Fitting a minibinder to the helical face of a heme oxygenase

How can a small protein hold on to a surface where oily side chains and exposed backbone lie beside charged and polar groups? It must bury the nonpolar parts without crowding them, while leaving the polar parts either a partner or access to water. The target here is a biliverdin-producing heme oxygenase from Sphingomonadaceae, possibly a single domain of it, and the binder has 71 residues.

Target sequence: MRRETGAAHGRVDGLFGACDLATEQGYGTFLRAQAVAWETLRPLLDDGSLARADALRRDLDALGLAVPPPLRNVDLPEMATAGHDYVLEGSRLGSAVLLRQLRAASPALAERAGAYLLESGDTAGWKLLSTRLQNEGGVHDSNDKIVEDALFVFDLFERSWHAVDMSPANIS

Starting binder: MAALFLWAGEVHGEEEVMGARGPVSEAQAESLIRAVREVLEEEPLSPSQRRLAEAMLRYLERAREEIRRSR

Predicted complex (target, then binder):
Amino acid sequence: MRRETGAAHGRVDGLFGACDLATEQGYGTFLRAQAVAWETLRPLLDDGSLARADALRRDLDALGLAVPPPLRNVDLPEMATAGHDYVLEGSRLGSAVLLRQLRAASPALAERAGAYLLESGDTAGWKLLSTRLQNEGGVHDSNDKIVEDALFVFDLFERSWHAVDMSPANIS
Amino acid sequence: MAALFLWAGEVHGEEEVMGARGPVSEAQAESLIRAVREVLEEEPLSPSQRRLAEAMLRYLERAREEIRRSR
């Protein structure tokens, strides 16, 4: 993975990192912002990724929140590539970590609405991504394509954050 | 309890893990370190996944030390 994606990754991490996962409001905002991206990507998702998106819908329902609409005016590719999957599958380890943080901070919230993080933390699919990246990363100009496609997904999550109505603490 | 969108692919060395925004406080770093250690103990990780989780742990331990030095 090239360092060229580091800035985009950092921006997305900063935006989602502002959510207080220990509160129902903060966790709900986190899930809704994630859901905009997942609903936008839904036509591209394989079965494992669909399971994550579907778990996210269940968690929103458990919190009494509507599933947000997908982003408009997104030129989706016809199929997911290694670069797209790099971001989606690469987040699985982080999701396993986030679930444990949520359980420690709010066990009741994790039990009620932890399906997205639990499904996302399933490492079985990650084995396939690791093999694909090793093989594809050594082939040719596919590394530049992998970076470009990874940036597309990071940008999608950043745009998805901004599409959700995020109120500061002094604006409910 | 800031939510970190922890994302890392398989990489050579710890620098690729630094693409994610790190912890902003010692308490956050400690919480993440504990969570990663629990993953290493509880999840059935492949060798590649284990190397990545161990790299995340080292990155977080270094971030904690850097936060301590800043104060």

All structures are computed, and each outcome comes from comparing the scores of predicted interfaces rather than from measurement.

At the start, the binder's first strand places W7 among the target's H9, Y86, V87, G90, S91 and F154. Its first helix runs along the target's V97, R100 and Q101, and its second meets L93 and W126. Each step modifies the best design so far and is judged against it.

Step 1. What follows from the replacements M1F, L6M, A20P and Q49A?

Result: A predicted loss, so none is kept. Binder M1, L6 and A20 originally rest on target A105, G94 and H9, respectively, and binder Q49 hydrogen-bonds to the backbone of target T123. The variant cannot be placed reliably. Proline may disturb the second strand, and alanine cannot make glutamine's side-chain bond, but the effects are not separable.

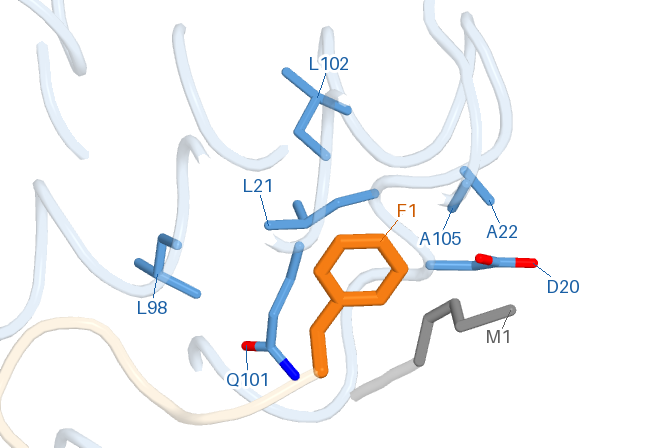
M1F near target L21, L102 and A105, with the old side chain gray, the new one orange and target residues blue. Throughout, dashed lines are the polar contacts of just the one model drawn; a bond that most other predictions lack is treated as absent in the text.

Step 2. How does the binder respond to G19T with M56L?

Result: The score is essentially unchanged, and the starting design stays. Binder position 19 gives up a faint touch on target H9, while position 56 trades packing on target L93 for a graze of V97. These modest contacts appear adjustable.

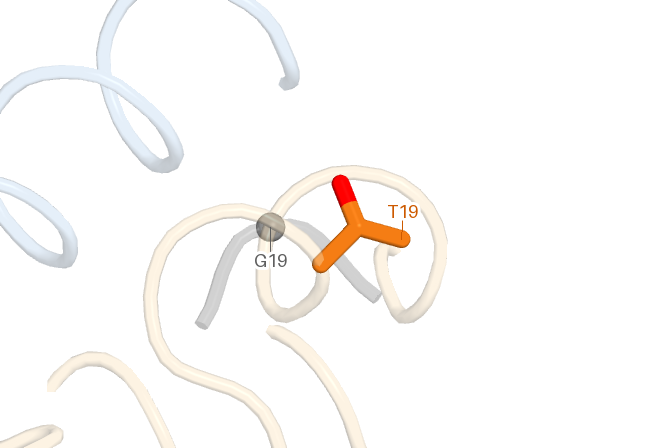
G19T, with the old binder overlaid on the new pose and no target residue close enough to draw.

Step 3. What does V39L do on its own?

Result: It is predicted to weaken binding and is discarded. The binder's valine nestles against target A96, V97 and R100, whereas the leucine variant has no dependable pose. Both residues are hydrophobic, so the likely problem is leucine's greater length and different branching.

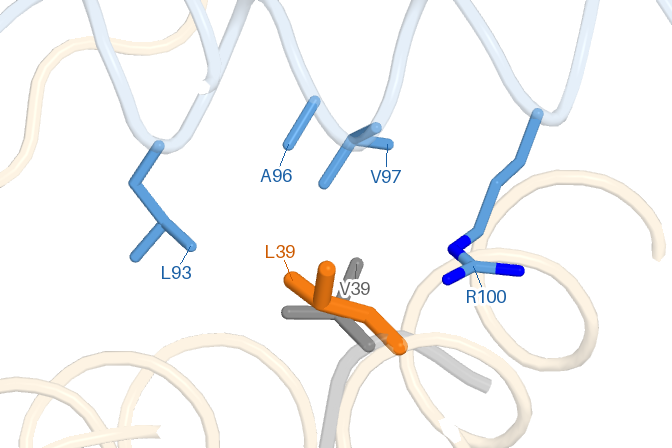
V39L beside target L93, A96, V97 and R100.

Step 4. What happens when L4A, S31E, E38R and E42N are combined?

Result: Predicted affinity decreases, and the set is dropped. Beforehand, binder L4 grazes target L98, binder S31 hydrogen-bonds to target Q101, and binder E38 and E42 lie by target R100, the latter in a salt bridge. The new arrangement is uncertain. An arginine at 38 could repel R100, though this step cannot single it out.

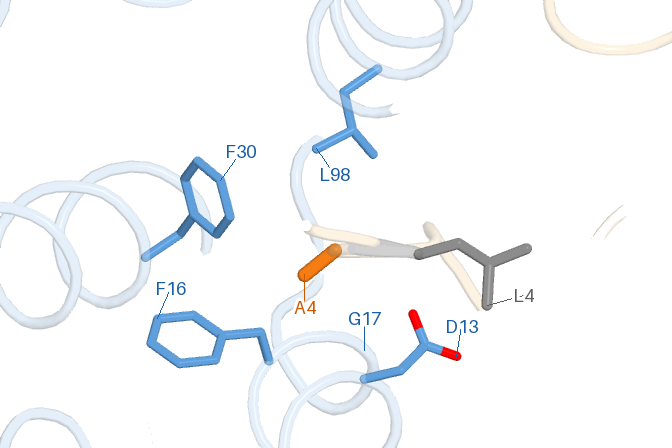
L4A near target F16, F30 and L98.

Step 5. How do F5H and L6H fare together?

Result: The pair is inferior by the score and is set aside. Binder F5 packs against target V12 and D13, with a backbone hydrogen bond to H9, and binder L6 covers target G94. No trustworthy pose emerges with the histidines, perhaps because their polar rings are costlier to bury.

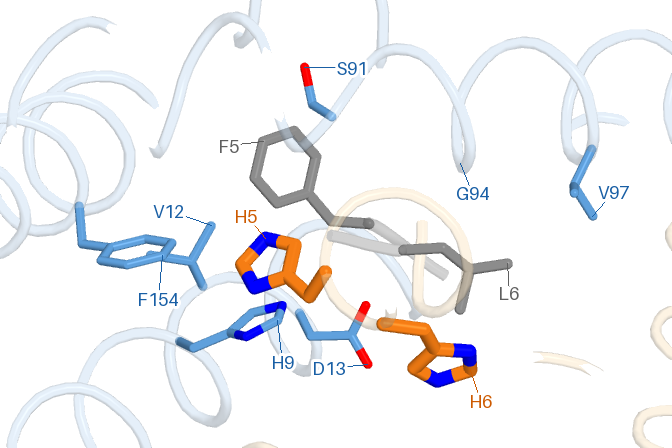
F5H and L6H overlaid on the earlier pose, near target H9, V12, D13 and G94.

Step 6. What is the effect of L6N with Q49L?

Result: The pair is predicted to weaken binding, so the starting design remains. The variant's position is unresolved. Asparagine may be a poor substitute for leucine over target G94, and leucine at binder position 49 has no side-chain donor for the backbone of target T123. Either could matter.

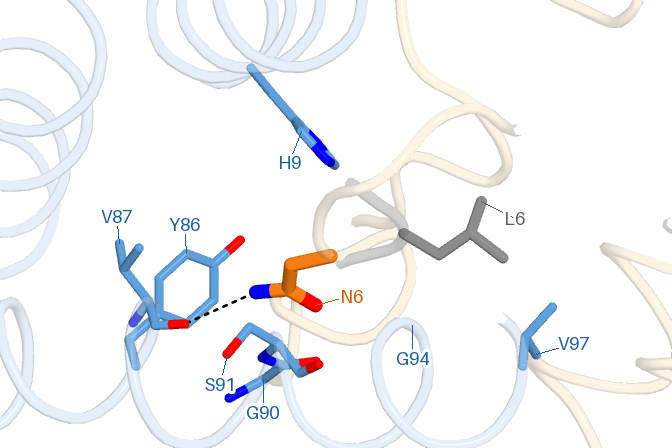
L6N near target G90, S91, G94 and V97.

Step 7. What comes of pairing L4A with L32I?

Result: Predicted affinity holds about level, and neither is adopted. Binder position 4 moves from brushing target L98 to packing on F16, position 32 loosens against target Q101, and binder E16 gains a hydrogen bond to target Y86. These changes may offset one another. L4A alone now seems an unlikely explanation for step 4.

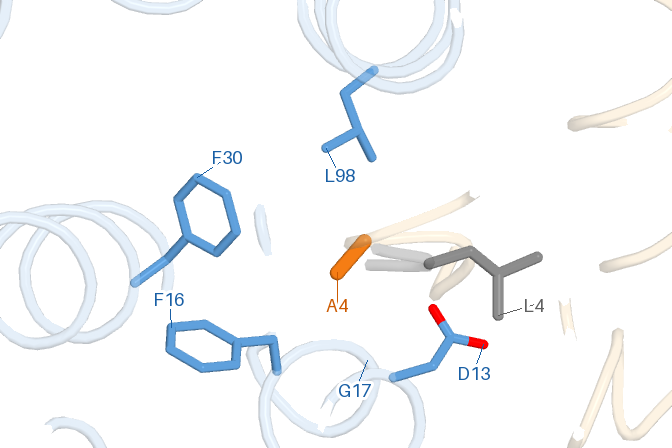
L4A with target F16, G17, F30 and L98.

Step 8. How do A8G and E42I affect the design?

Result: They give a predicted loss and are left behind. Binder A8 shares a backbone hydrogen bond with target G90, and binder E42 pairs with target R100, but the variant has no clear placement. Glycine could still make that bond, though it may loosen the strand. Isoleucine offers the arginine no polar partner.

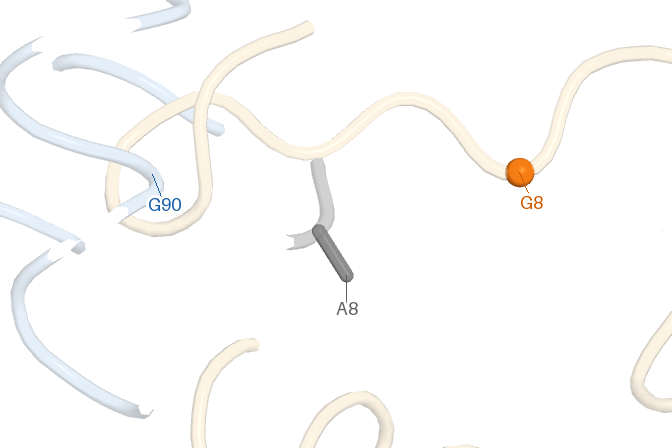
A8G overlaid on the earlier pose, beside target G90.

Step 9. What do A20K and V24T bring?

Result: A predicted gain, making this the best design so far. Binder position 20 leaves target H9, and neither new side chain touches the target consistently. The pose shifts: binder A3 meets target L98, binder L6 meets target F30, and the backbone bond to target H9 passes from binder F5 to W7. The replacements' own contacts do not explain the gain.

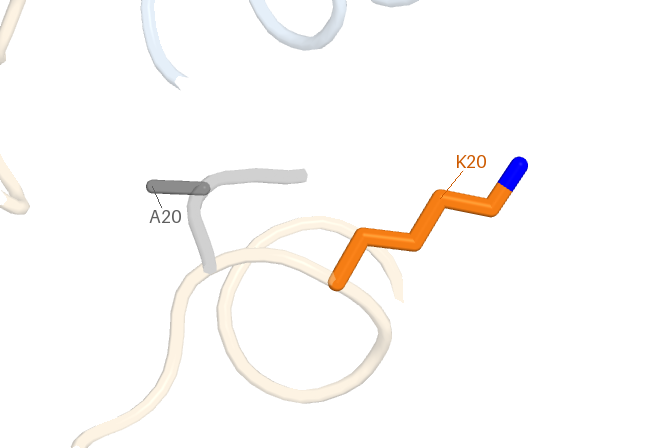
A20K, with the old binder overlaid on the new pose and no target residue within drawing range.

Step 10. What happens with Q49S and L52P?

Result: Predicted affinity decreases sharply, and both are rejected. Binder Q49 bonds to the backbone of target T123 and leans on W126, while binder L52 rests on target L93. The variant cannot be docked with confidence. Serine may be too short to reach, and proline probably distorts the second helix.

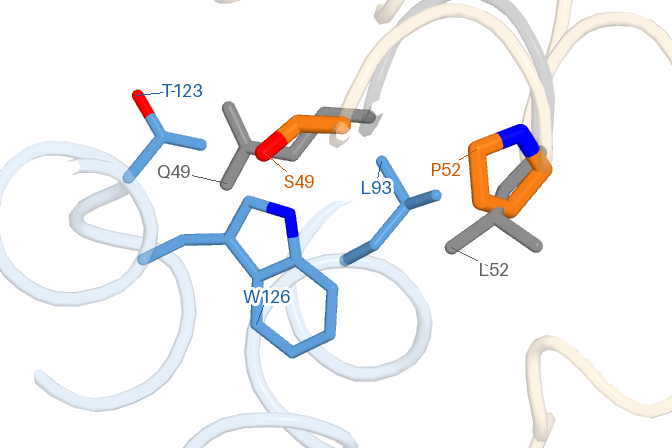
Q49S and L52P overlaid on the earlier pose, near target L93, T123 and W126.

Step 11. How does the set E16V, K20L, S31G and V36A perform?

Result: It is superior by the score, and all four carry forward. Where lysine had no lasting contact, binder L20 packs on target F157 and E158. Binder V16 stays clear of the target, G31 still skims target Q101, and A36 retains target V97. The pose moves again, bringing binder F5 onto target F157 and binder L6 off target F30. Covering the aromatic F157 plausibly helps, although no replacement is isolated.

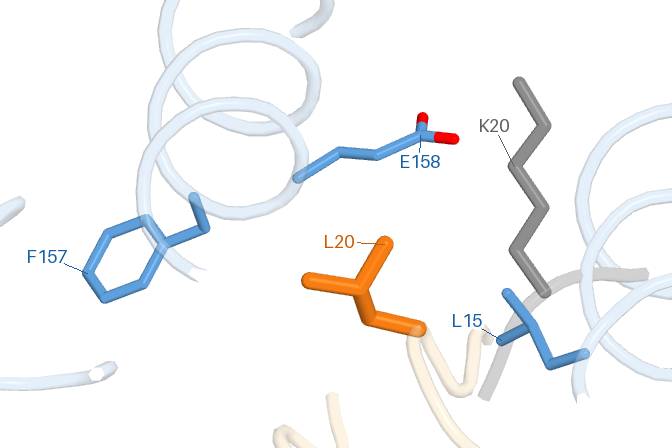
K20L near target L15, F157 and E158, with the old binder overlaid on the new pose.

Step 12. What results from A3V with H12D?

Result: Predicted affinity increases, and both join the best design so far. Binder V3 packs against target L98, which alanine only grazed, while binder position 12 loses its contact with target N143. The added nonpolar surface is a reasonable explanation, but the aspartate may also contribute.

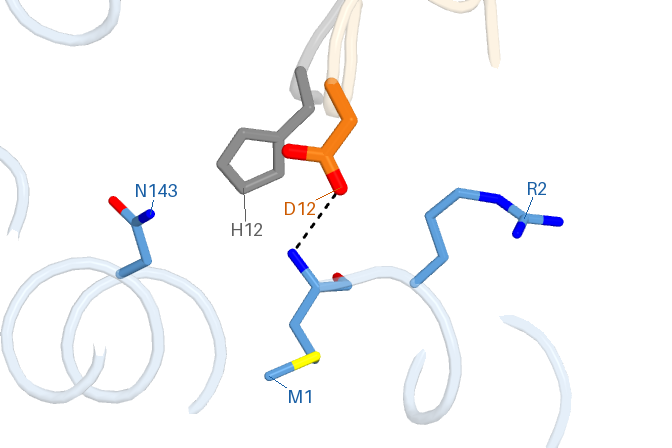
H12D near target M1, R2 and N143.

Step 13. What is the outcome of L20A with A35T?

Result: A large predicted loss, so neither stays. Binder L20 covers target F157, and binder A35 fits against target V97, R100 and Q101; after the replacements, the pose is undetermined. Alanine served at 20 in the starting pose but may be too short in this one, and threonine may crowd the helix contact.

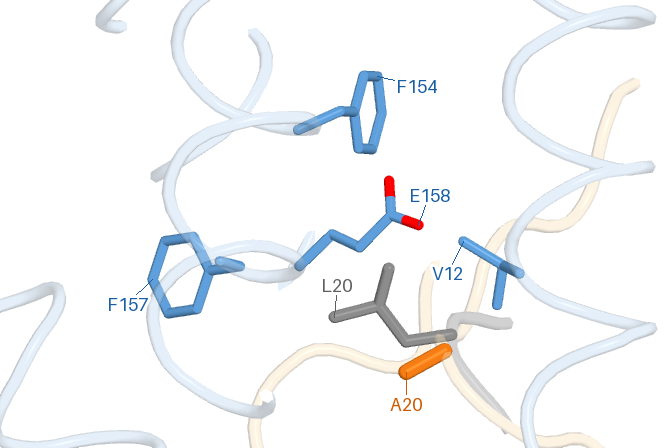
L20A overlaid on the earlier pose, near target F154, F157 and E158.

Step 14. What does E42Q do alone?

Result: There is no appreciable predicted change, and glutamate is retained. The salt bridge to target R100 becomes a hydrogen bond, and binder E10 gains a hydrogen bond to target Q134. Charge at 42 thus seems dispensable here, which cautions against blaming steps 4 and 8 on the salt bridge alone.

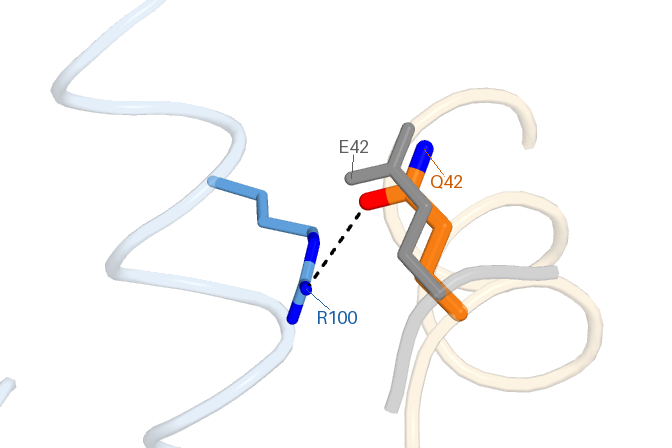
E42Q beside target R100.

Step 15. How does F5M compare?

Result: It is predicted to strengthen binding and is carried forward. The binder's methionine touches the same target residues as phenylalanine: V87, S91, F154 and F157. The contacts therefore do not account for the gain, though a flexible side chain may fit this pocket better than a rigid ring.

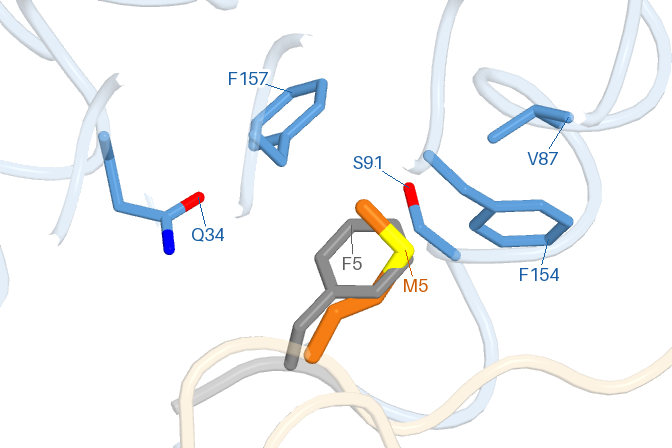
F5M among target V87, S91, F154 and F157.

Step 16. What follows from A2L, R21K, L32I and A36L?

Result: The variant is far inferior by the score and is discarded. As the pose shifts, binder positions 2 and 21 leave target C19 and W161, position 32 slackens against target Q101, and position 36 stays on target V97. Binder L4 also loses its backbone bond to target Q34 and its packing on W161. Losing the hold on this tryptophan may be costly, but no single replacement can be blamed.

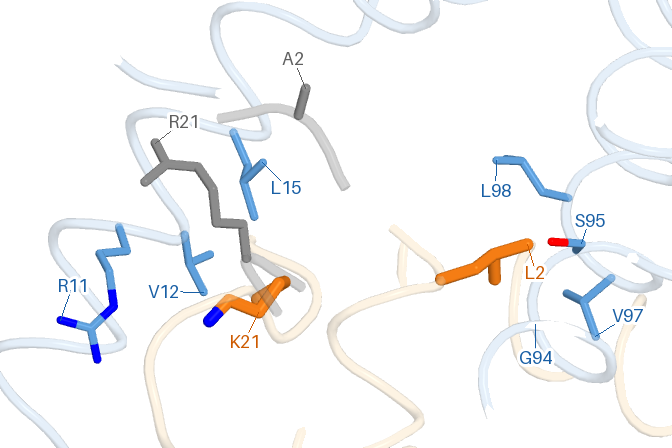
R21K and A2L, with target R11, V12, L15, V97 and L98.

The best design overall comes from step 15 and is far superior to the start by the score, with a confidently predicted interface. It carries A3V, F5M, H12D, E16V, A20L, V24T, S31G and V36A.

Final binder: MAVLMLWAGEVDGEEVVMGLRGPTSEAQAEGLIRAAREVLEEEPLSPSQRRLAEAMLRYLERAREEIRRSR

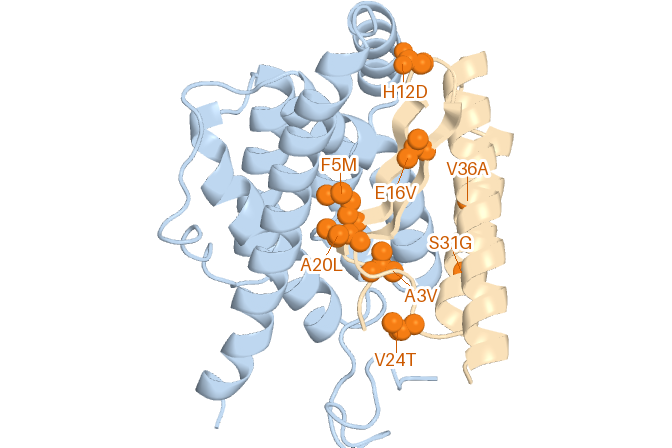
The final complex, with the target pale blue, the binder pale orange and side chains that differ from the start as orange spheres.

What does this target want from a binder? The predictions favor nonpolar cover for target V87, F154 and F157, supplied by binder M5, W7 and L20. Of these, only methionine at 5 has a gain of its own to show. Binder L6 lies over target G94, binder L4 and R21 rest on target W161, and binder W7 and A8 hydrogen-bond to the target's backbone at Y86, V87 and G90.

Along the helices, the predictions favor compact binder residues against target V97: alanine at 35 and 36, and valine rather than leucine at 39. Target R100 pairs with binder glutamates at 38, 42 and 43, though glutamine serves about as well at 42. Binder Q49 reaches the backbone of target T123. On the weaker evidence of grouped replacements, the predictions advise against changing binder L6 or Q49, shortening L20, adding positive charge near target R100, or putting proline in the binder's strands and helices.